# Shaping a Minibinder Interface on Arginine Decarboxylase

The binder covers one face of a helix in *Alteromonas* arginine decarboxylase, together with a neighbouring loop. This surface offers hydrophobic side chains bordered by polar ones.

Target sequence: MYQPPYKIENLDNWICITLRGVWDMATNIQYLSALANELNAKKGKSFNIAVDMRGWVVPFSEITERIKAPIHLDRRNQRCEVWLEEQGMKVDHIADKFFNEQHVKLTRTYSSSDFLAHIKVLENEPLVSHMSQWLQQNQVDKQN

Starting 64-residue minibinder: SDEEFEEKMEQALDQFEEILRNEYGEDEEEVKEIRSALRNLFKALRNSGESFEEIYSYVRSFFT

In silico complex, binder last:
């Protein structure tokens, strides 16, 4: 089953992102361009971000700290970000850059149930249900 | 000024397109798509308040 390398969707005031598979430089550039557009579209409006990283292979070149300069995507009105990671996924360096450069509350989770439990603390049941459907629609296919 | 930014941006995009073509120039359509994404990224980062020099340095790092 083919899955796109990334997908960015809006669900109420949440930007919902899936990251999948092995990325090359072109994909990374295209993702950053798309993300920057979504953030700029939120100018003056409060929003949150959910990132589903299941099945994503963190680009090895990206974890070597090649991008050291602080470049600021427009997160001024972002309140929180919730990640769904896989166990053992090595994204601590990304989390560190995020905390050090942004005043956004980051919550990291490692299962769909923990992810939805955190969404439930923040949102009402209709949005939690939509988030659950979003996760189910984007389940990782572990087969080719 | 907006005009100066646009001129510098297009010059940088020309440079990046040449790099992409020489290293990954198997598909001109992909090169054009990446160029379009880079233009969009430059403009979006400018709207966030970043200078051309900061944006250029950030984007250039993808190619090193």
């Amino acid at each position: 089953m083919y899955q796109p390398p990334y997908k960015i969707e809006n669900l109420d005031n949440w930007i919902c992102i899936t990251l999948r598979g092995v990325w090359d430089m072109a994909t990374n550039i295209q993702y950053l361009s798309a993300l920057a557009n979504e953030l700029n579209a939120k100018k003056g409006k409060s929003f949150n971000i959910a990132v589903d990283m299941r099945g994503w292979v963190v680009p090895f070149s990206e974890i070597t700290e090649r991008i050291k300069a602080p470049i600021h995507l427009d997160r001024r009105n972002q309140r929180c970000e919730v990640w769904l990671e896989e166990q053992g996924m090595k994204v601590d360096h990304i989390a560190d850059k995020f905390f050090n450069e942004q005043h956004v509350k980051l919550t990291r989770t490692y299962s769909s149930s923990d992810f939805l439990a955190h969404i439930k603390v923040l949102e009402n049941e209709p949005l939690v249900s939509h988030m659950s459907q979003w996760l189910q629609q984007n389940q990782v296919d572990k087969q080719n | 000024s907006d005009e100066e930014f646009e001129e510098k941006m297009e010059q940088a995009l020309d440079q990046f397109e040449e790099i992409l073509r020489n290293e990954y120039g198997e598909d001109e359509e992909e090169v054009k798509e990446i160029r379009s994404a880079l233009r969009n990224l430059f403009k979006a980062l400018r709207n966030s308040g970043e200078s051309f020099e900061e944006i250029y340095s950030y984007v250039r790092s993808f190619f090193t």

Binder helix 2 runs along the target helix from A26 to N40, while helix 3 reaches target M25, I29 and L32 and the loop residues I67 and I71. All structures and outcomes described here are computed predictions, and none comes from an experiment. Each candidate is built on the best design so far and compared with it.

## Helix 2 and its neighbours

The first candidate combines L41E and L45V. Binder L41 rests against target L32 and S33, and L45 against target I71. The pair is predicted to be severely damaging. No reliable bound arrangement emerges, plausibly because burying a carboxylate beside hydrophobic residues is costly.

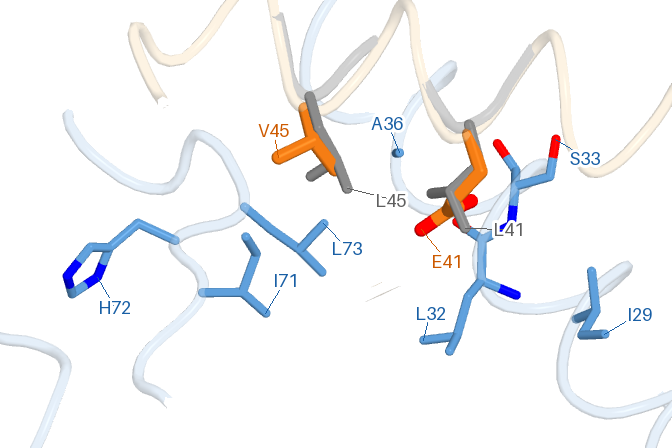
L41E and L45V overlaid on the earlier pose, with old side chains gray, new ones orange and target residues, including L32, S33 and I71, blue. These views use one predicted model apiece and draw its polar contacts as dashes; the text counts only contacts that most of the models share.

A37T and E50S replace an alanine touching target Q30 and S33 and a glutamate touching target I71 and H72. Predicted binding is essentially unchanged. The threonine meets target I29 and Q30, and the serine retains a hydrogen bond to the H72 backbone, suggesting that the charge is dispensable.

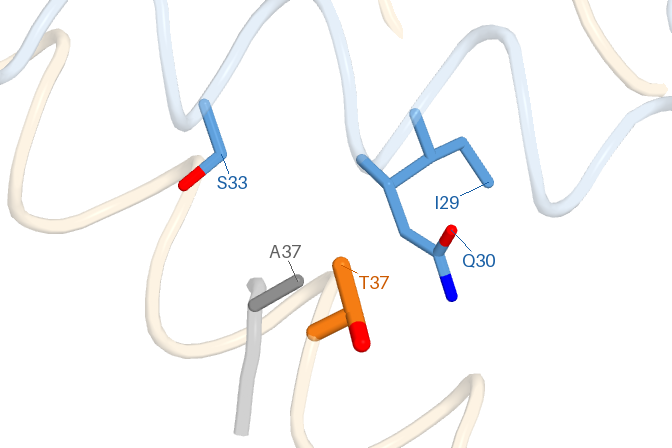
A37T beside target I29, Q30 and S33.

Next, L38M alters a contact with target I29, and I55R a residue grazing target I71. Together they are predicted to be tolerated, without gain. Methionine keeps the I29 contact, probably because it resembles leucine, while arginine finds no lasting partner. Hydrogen bonds to target N40 disappear.

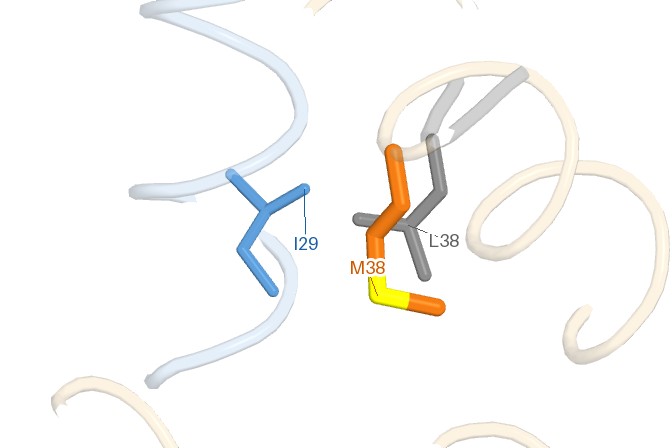
L38M beside target I29.

Y24V and E33S change a tyrosine lying against target M25 and a glutamate brushing target Q30. The candidate is about equal by the score. Valine scarcely reaches M25, but serine hydrogen-bonds to Q30, perhaps an even trade.

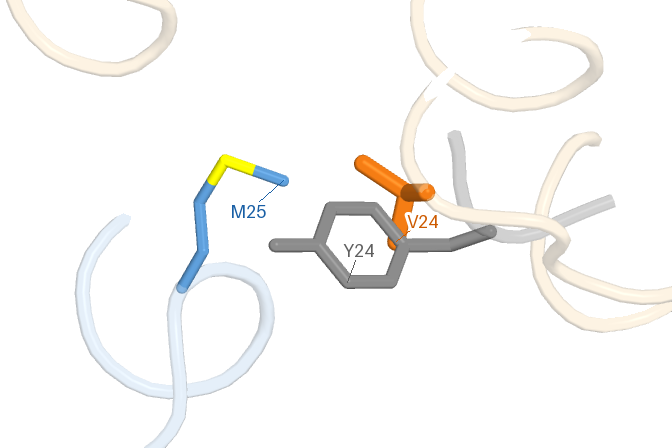
Y24V near target M25, with the old binder overlaid on the new pose.

N40F and T64Y replace binder residues that hydrogen-bond, respectively, to target S33 and N37 and, through the backbone, to target R66. They are expected neither to help nor to hurt. The binder shifts and those bonds vanish, so they appear inessential.

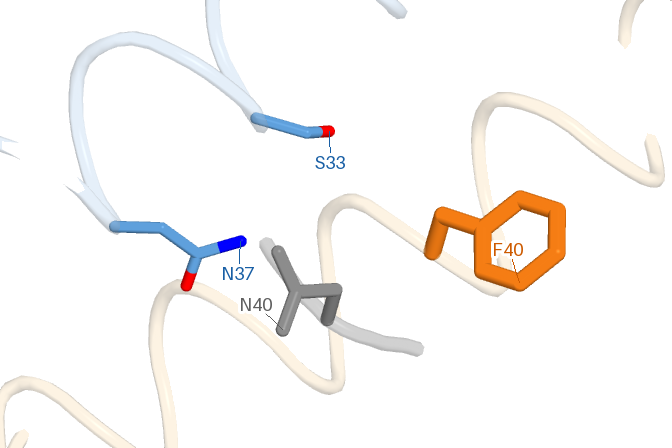
Binder N40F beside target S33 and N37.

L38A and L41Y alter the leucines covering target I29, L32 and S33. This candidate is a poorer predicted binder. Alanine hardly reaches I29, and although tyrosine touches that whole patch, the binder shifts and its Y58 leaves target L32. The larger ring may disturb the fit.

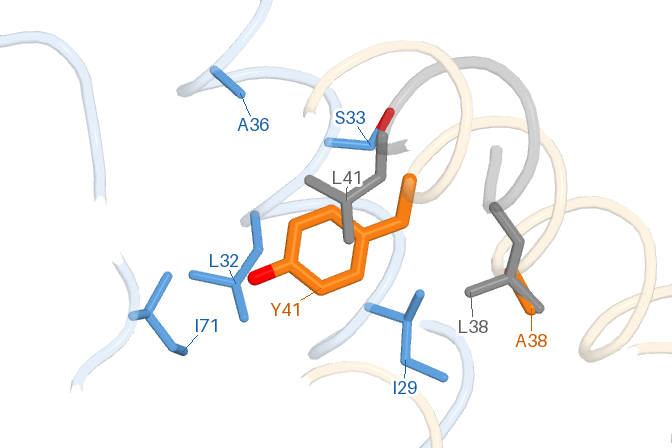
L41Y and L38A near target I29, L32 and S33.

## The flanking helices and the rim

L20Y changes a marginal contact with target M25, and F62Y a ring seated on target I29 and L32. Predicted binding holds level. Binder Y20 meets target A26, while Y62 keeps the ring's contacts and adds target M25 and N28, suggesting room for a hydroxyl.

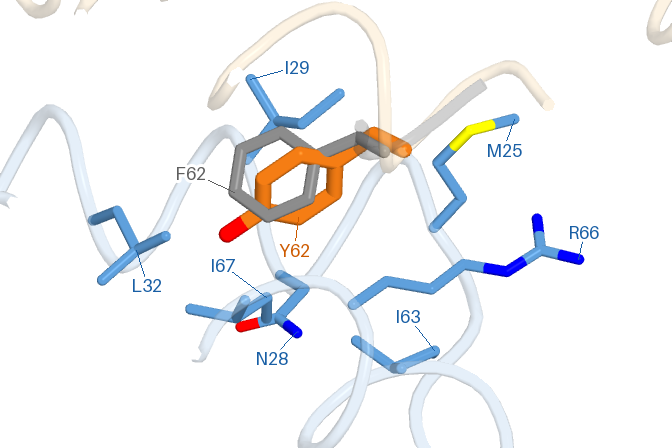
F62Y among target M25, N28, I29 and L32.

In S48D and S61N, the first serine hydrogen-bonds to target N40 and touches D74, while the second's backbone bonds to target R66. The replacements are predicted to weaken binding. Aspartate forms a salt bridge with target K43 and bonds to the D74 backbone, but lies near D74's negative charge. Repulsion and the loss of the original hydrogen bonds may outweigh these gains.

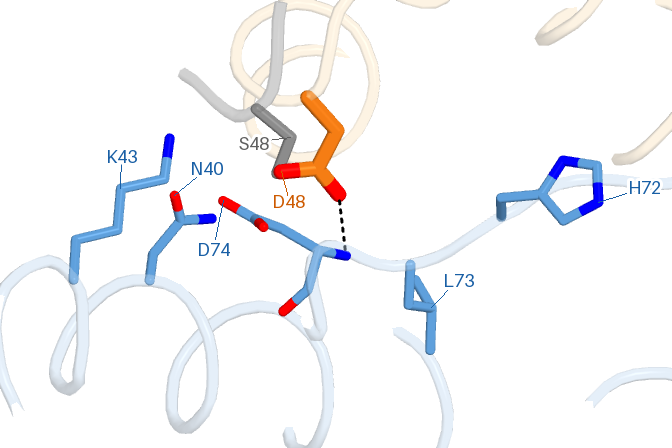
S48D near target N40, K43 and D74.

E6L and Y24M, still on the starting design, change a residue without steady target contact and the tyrosine against target M25. The result is a better predicted binder and is carried forward. The pose shifts, yet neither new side chain engages the target consistently, so the contacts leave the gain unexplained.

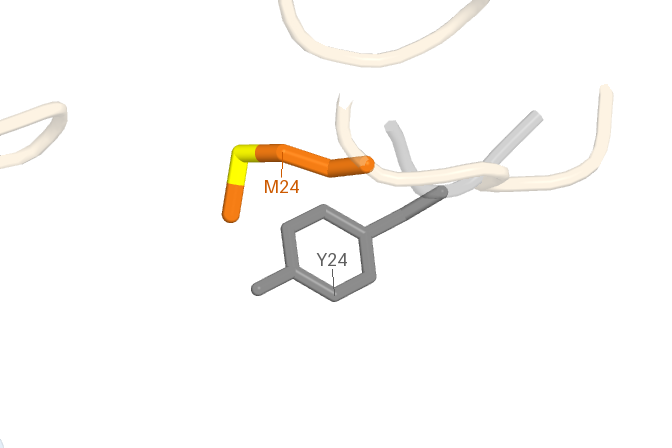
Y24M, with the old binder overlaid on the new pose.

S57M and Y58L replace a serine skimming target A69 and a tyrosine resting on target L32 and I71. The pair is predicted to be tolerated but is not kept. Methionine has no stable partner and leucine only brushes A69; a new contact between binder F62 and target I67 may compensate.

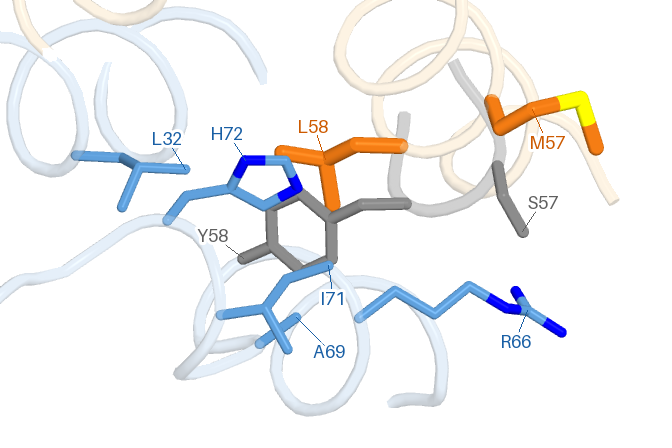
Y58L and S57M near target L32, A69 and I71.

## The polar stretch of the target helix

A44E and N47L change an alanine whose backbone bonds to target N40 and an asparagine lightly touching target N40 and K43. They are expected to hurt binding. Glutamate adds contacts with target A36 and N37 and a hydrogen bond to N40, which may not repay the cost of stripping water from its charge. Leucine remains peripheral.

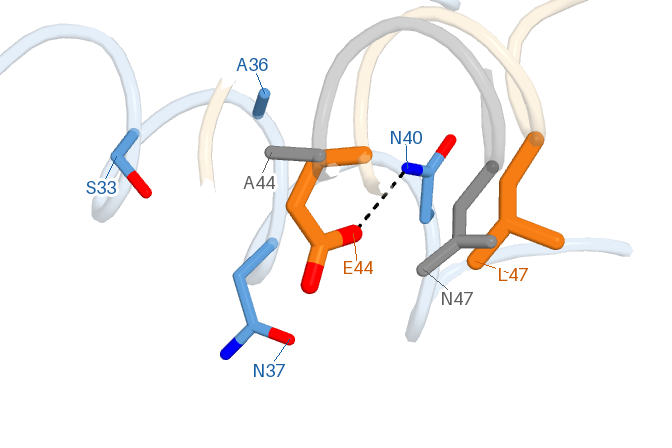
A44E and N47L near target A36, N37 and N40.

E7A alters a residue with no persistent target partner, and N40S a binder asparagine that now only grazes target S33. This candidate is superior by the score and becomes the best design so far. Neither site gains contacts, but binder F62 gains target R66 and I67, and the T64 backbone bonds to R66, so the benefit may be indirect.

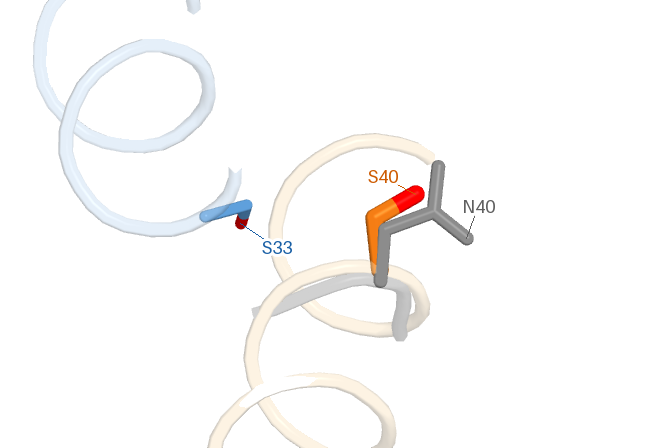
Binder N40S beside target S33.

M24R and A44I replace a methionine now lying against target I63 and an alanine touching target S33 and N40. They are predicted to weaken binding greatly. The binder can no longer be placed with confidence. Isoleucine may crowd the target helix, although the arginine's charge could also be responsible.

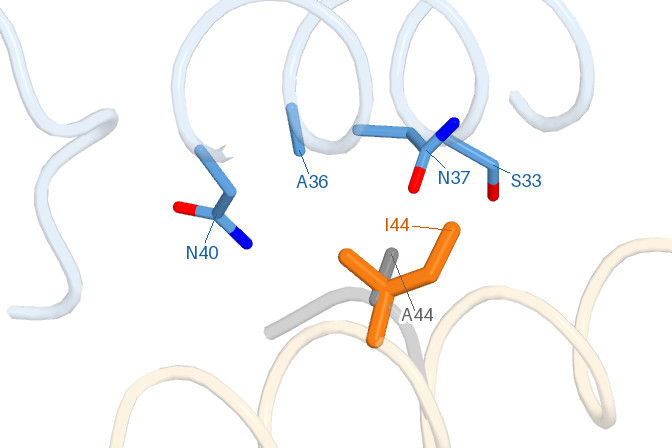
A44I near target S33, A36, N37 and N40.

## The hydrophobic patch between helix and loop

E50I and Y58F change a glutamate against target H72 and a tyrosine that touches target A69 and I71 and hydrogen-bonds to the I67 and A69 backbone. The pair is predicted to be advantageous, and both are retained. Isoleucine meets I71, and phenylalanine contacts target L32, I67 and I71. Better hydrophobic burial plausibly outweighs the lost hydrogen bonds, including those to target N40.

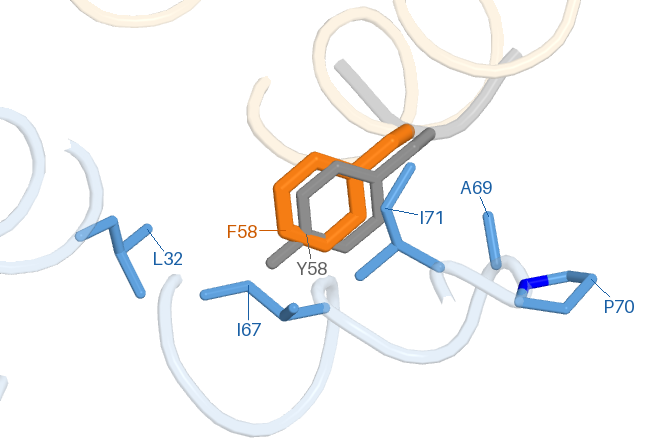
Y58F among target L32, I67 and I71.

L38F and L41Y enlarge the leucines that together cover target I29, L32 and S33. The candidate is far inferior by the score. It yields no dependable pose, perhaps because the rings cannot fit between the helices.

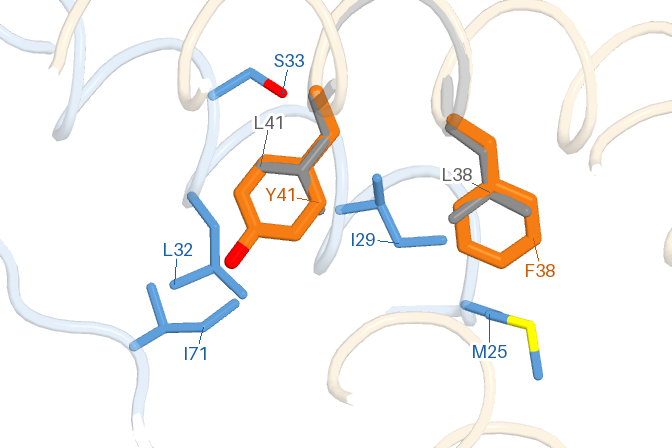
L41Y and L38F near target I29, L32 and S33.

E54W replaces a residue just reaching target I71, and F62D a ring against target M25, I29 and I67. They are expected to hurt binding badly. Tryptophan finds target P70, but aspartate holds no contact, and binder I50 and F58 lose target I71 and I67, respectively. A short, charged side chain probably cannot cover this nonpolar surface.

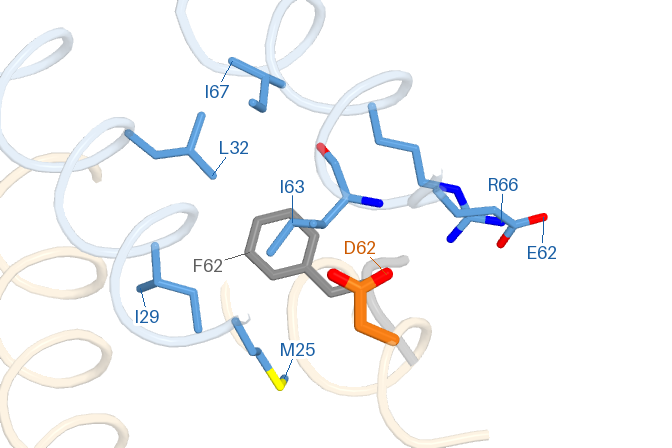
F62D near target M25, I29 and I67.

L41T and F58V shrink the leucine on target I29, L32 and S33 and the ring on target L32, I67 and I71. A much poorer predicted binder results. Threonine touches L32 and bonds to the I29 backbone, while valine retains only I71, likely leaving the patch underfilled.

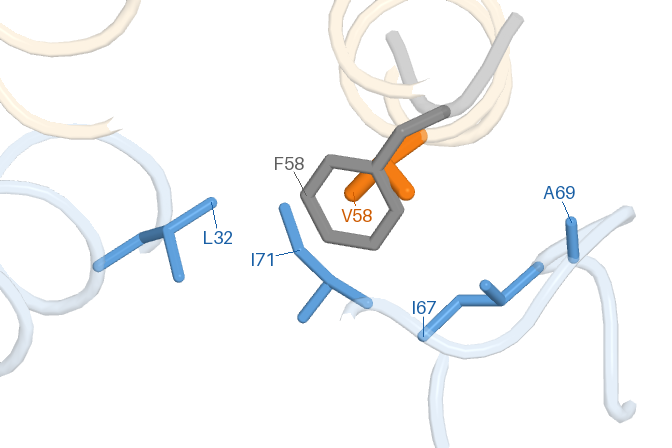
F58V near target L32, I67 and I71.

## What the surface asks of a binder

The best design overall carries E6L, E7A, Y24M, N40S, E50I and Y58F. It is a far better predicted binder than the start, with a confidently modelled interface.

Final sequence: SDEEFLAKMEQALDQFEEILRNEMGEDEEEVKEIRSALRSLFKALRNSGISFEEIYSFVRSFFT

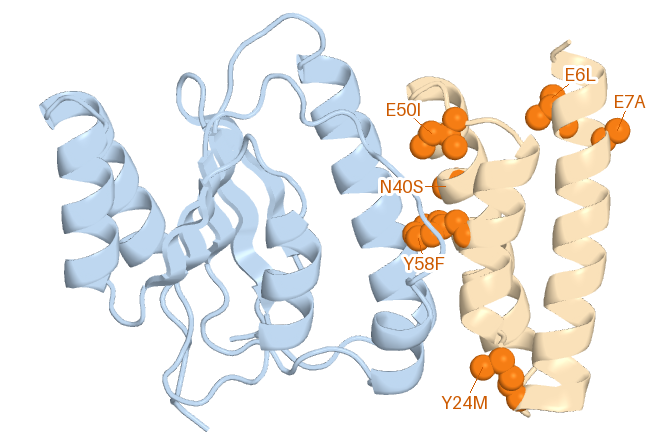
The final complex, with the target pale blue, the binder pale orange and side chains that differ from the start as orange spheres.

Because replacements come in pairs, preferences at single positions remain inferences. The predictions favor hydrophobic coverage of target M25, I29, L32, I67 and I71, carried by binder I34, L38, L41, I50, F58 and F62. They favor leucine at binder position 41, where every candidate with a charged, polar or aromatic replacement fares worse. Position 38 accepts leucine or methionine, and position 62 an aromatic ring. Phenylalanine at 58 with isoleucine at 50 is the preferred combination, although leucine at 58 is tolerated in an earlier design.

At the binder's rim, the predictions favor small, neutral side chains: alanine at 44 and serine at 40, 48 and 61. They argue against bulk at 44, acidic residues at 41, 44, 48 or 62, and extra polar bonds gained at the expense of hydrophobic fit.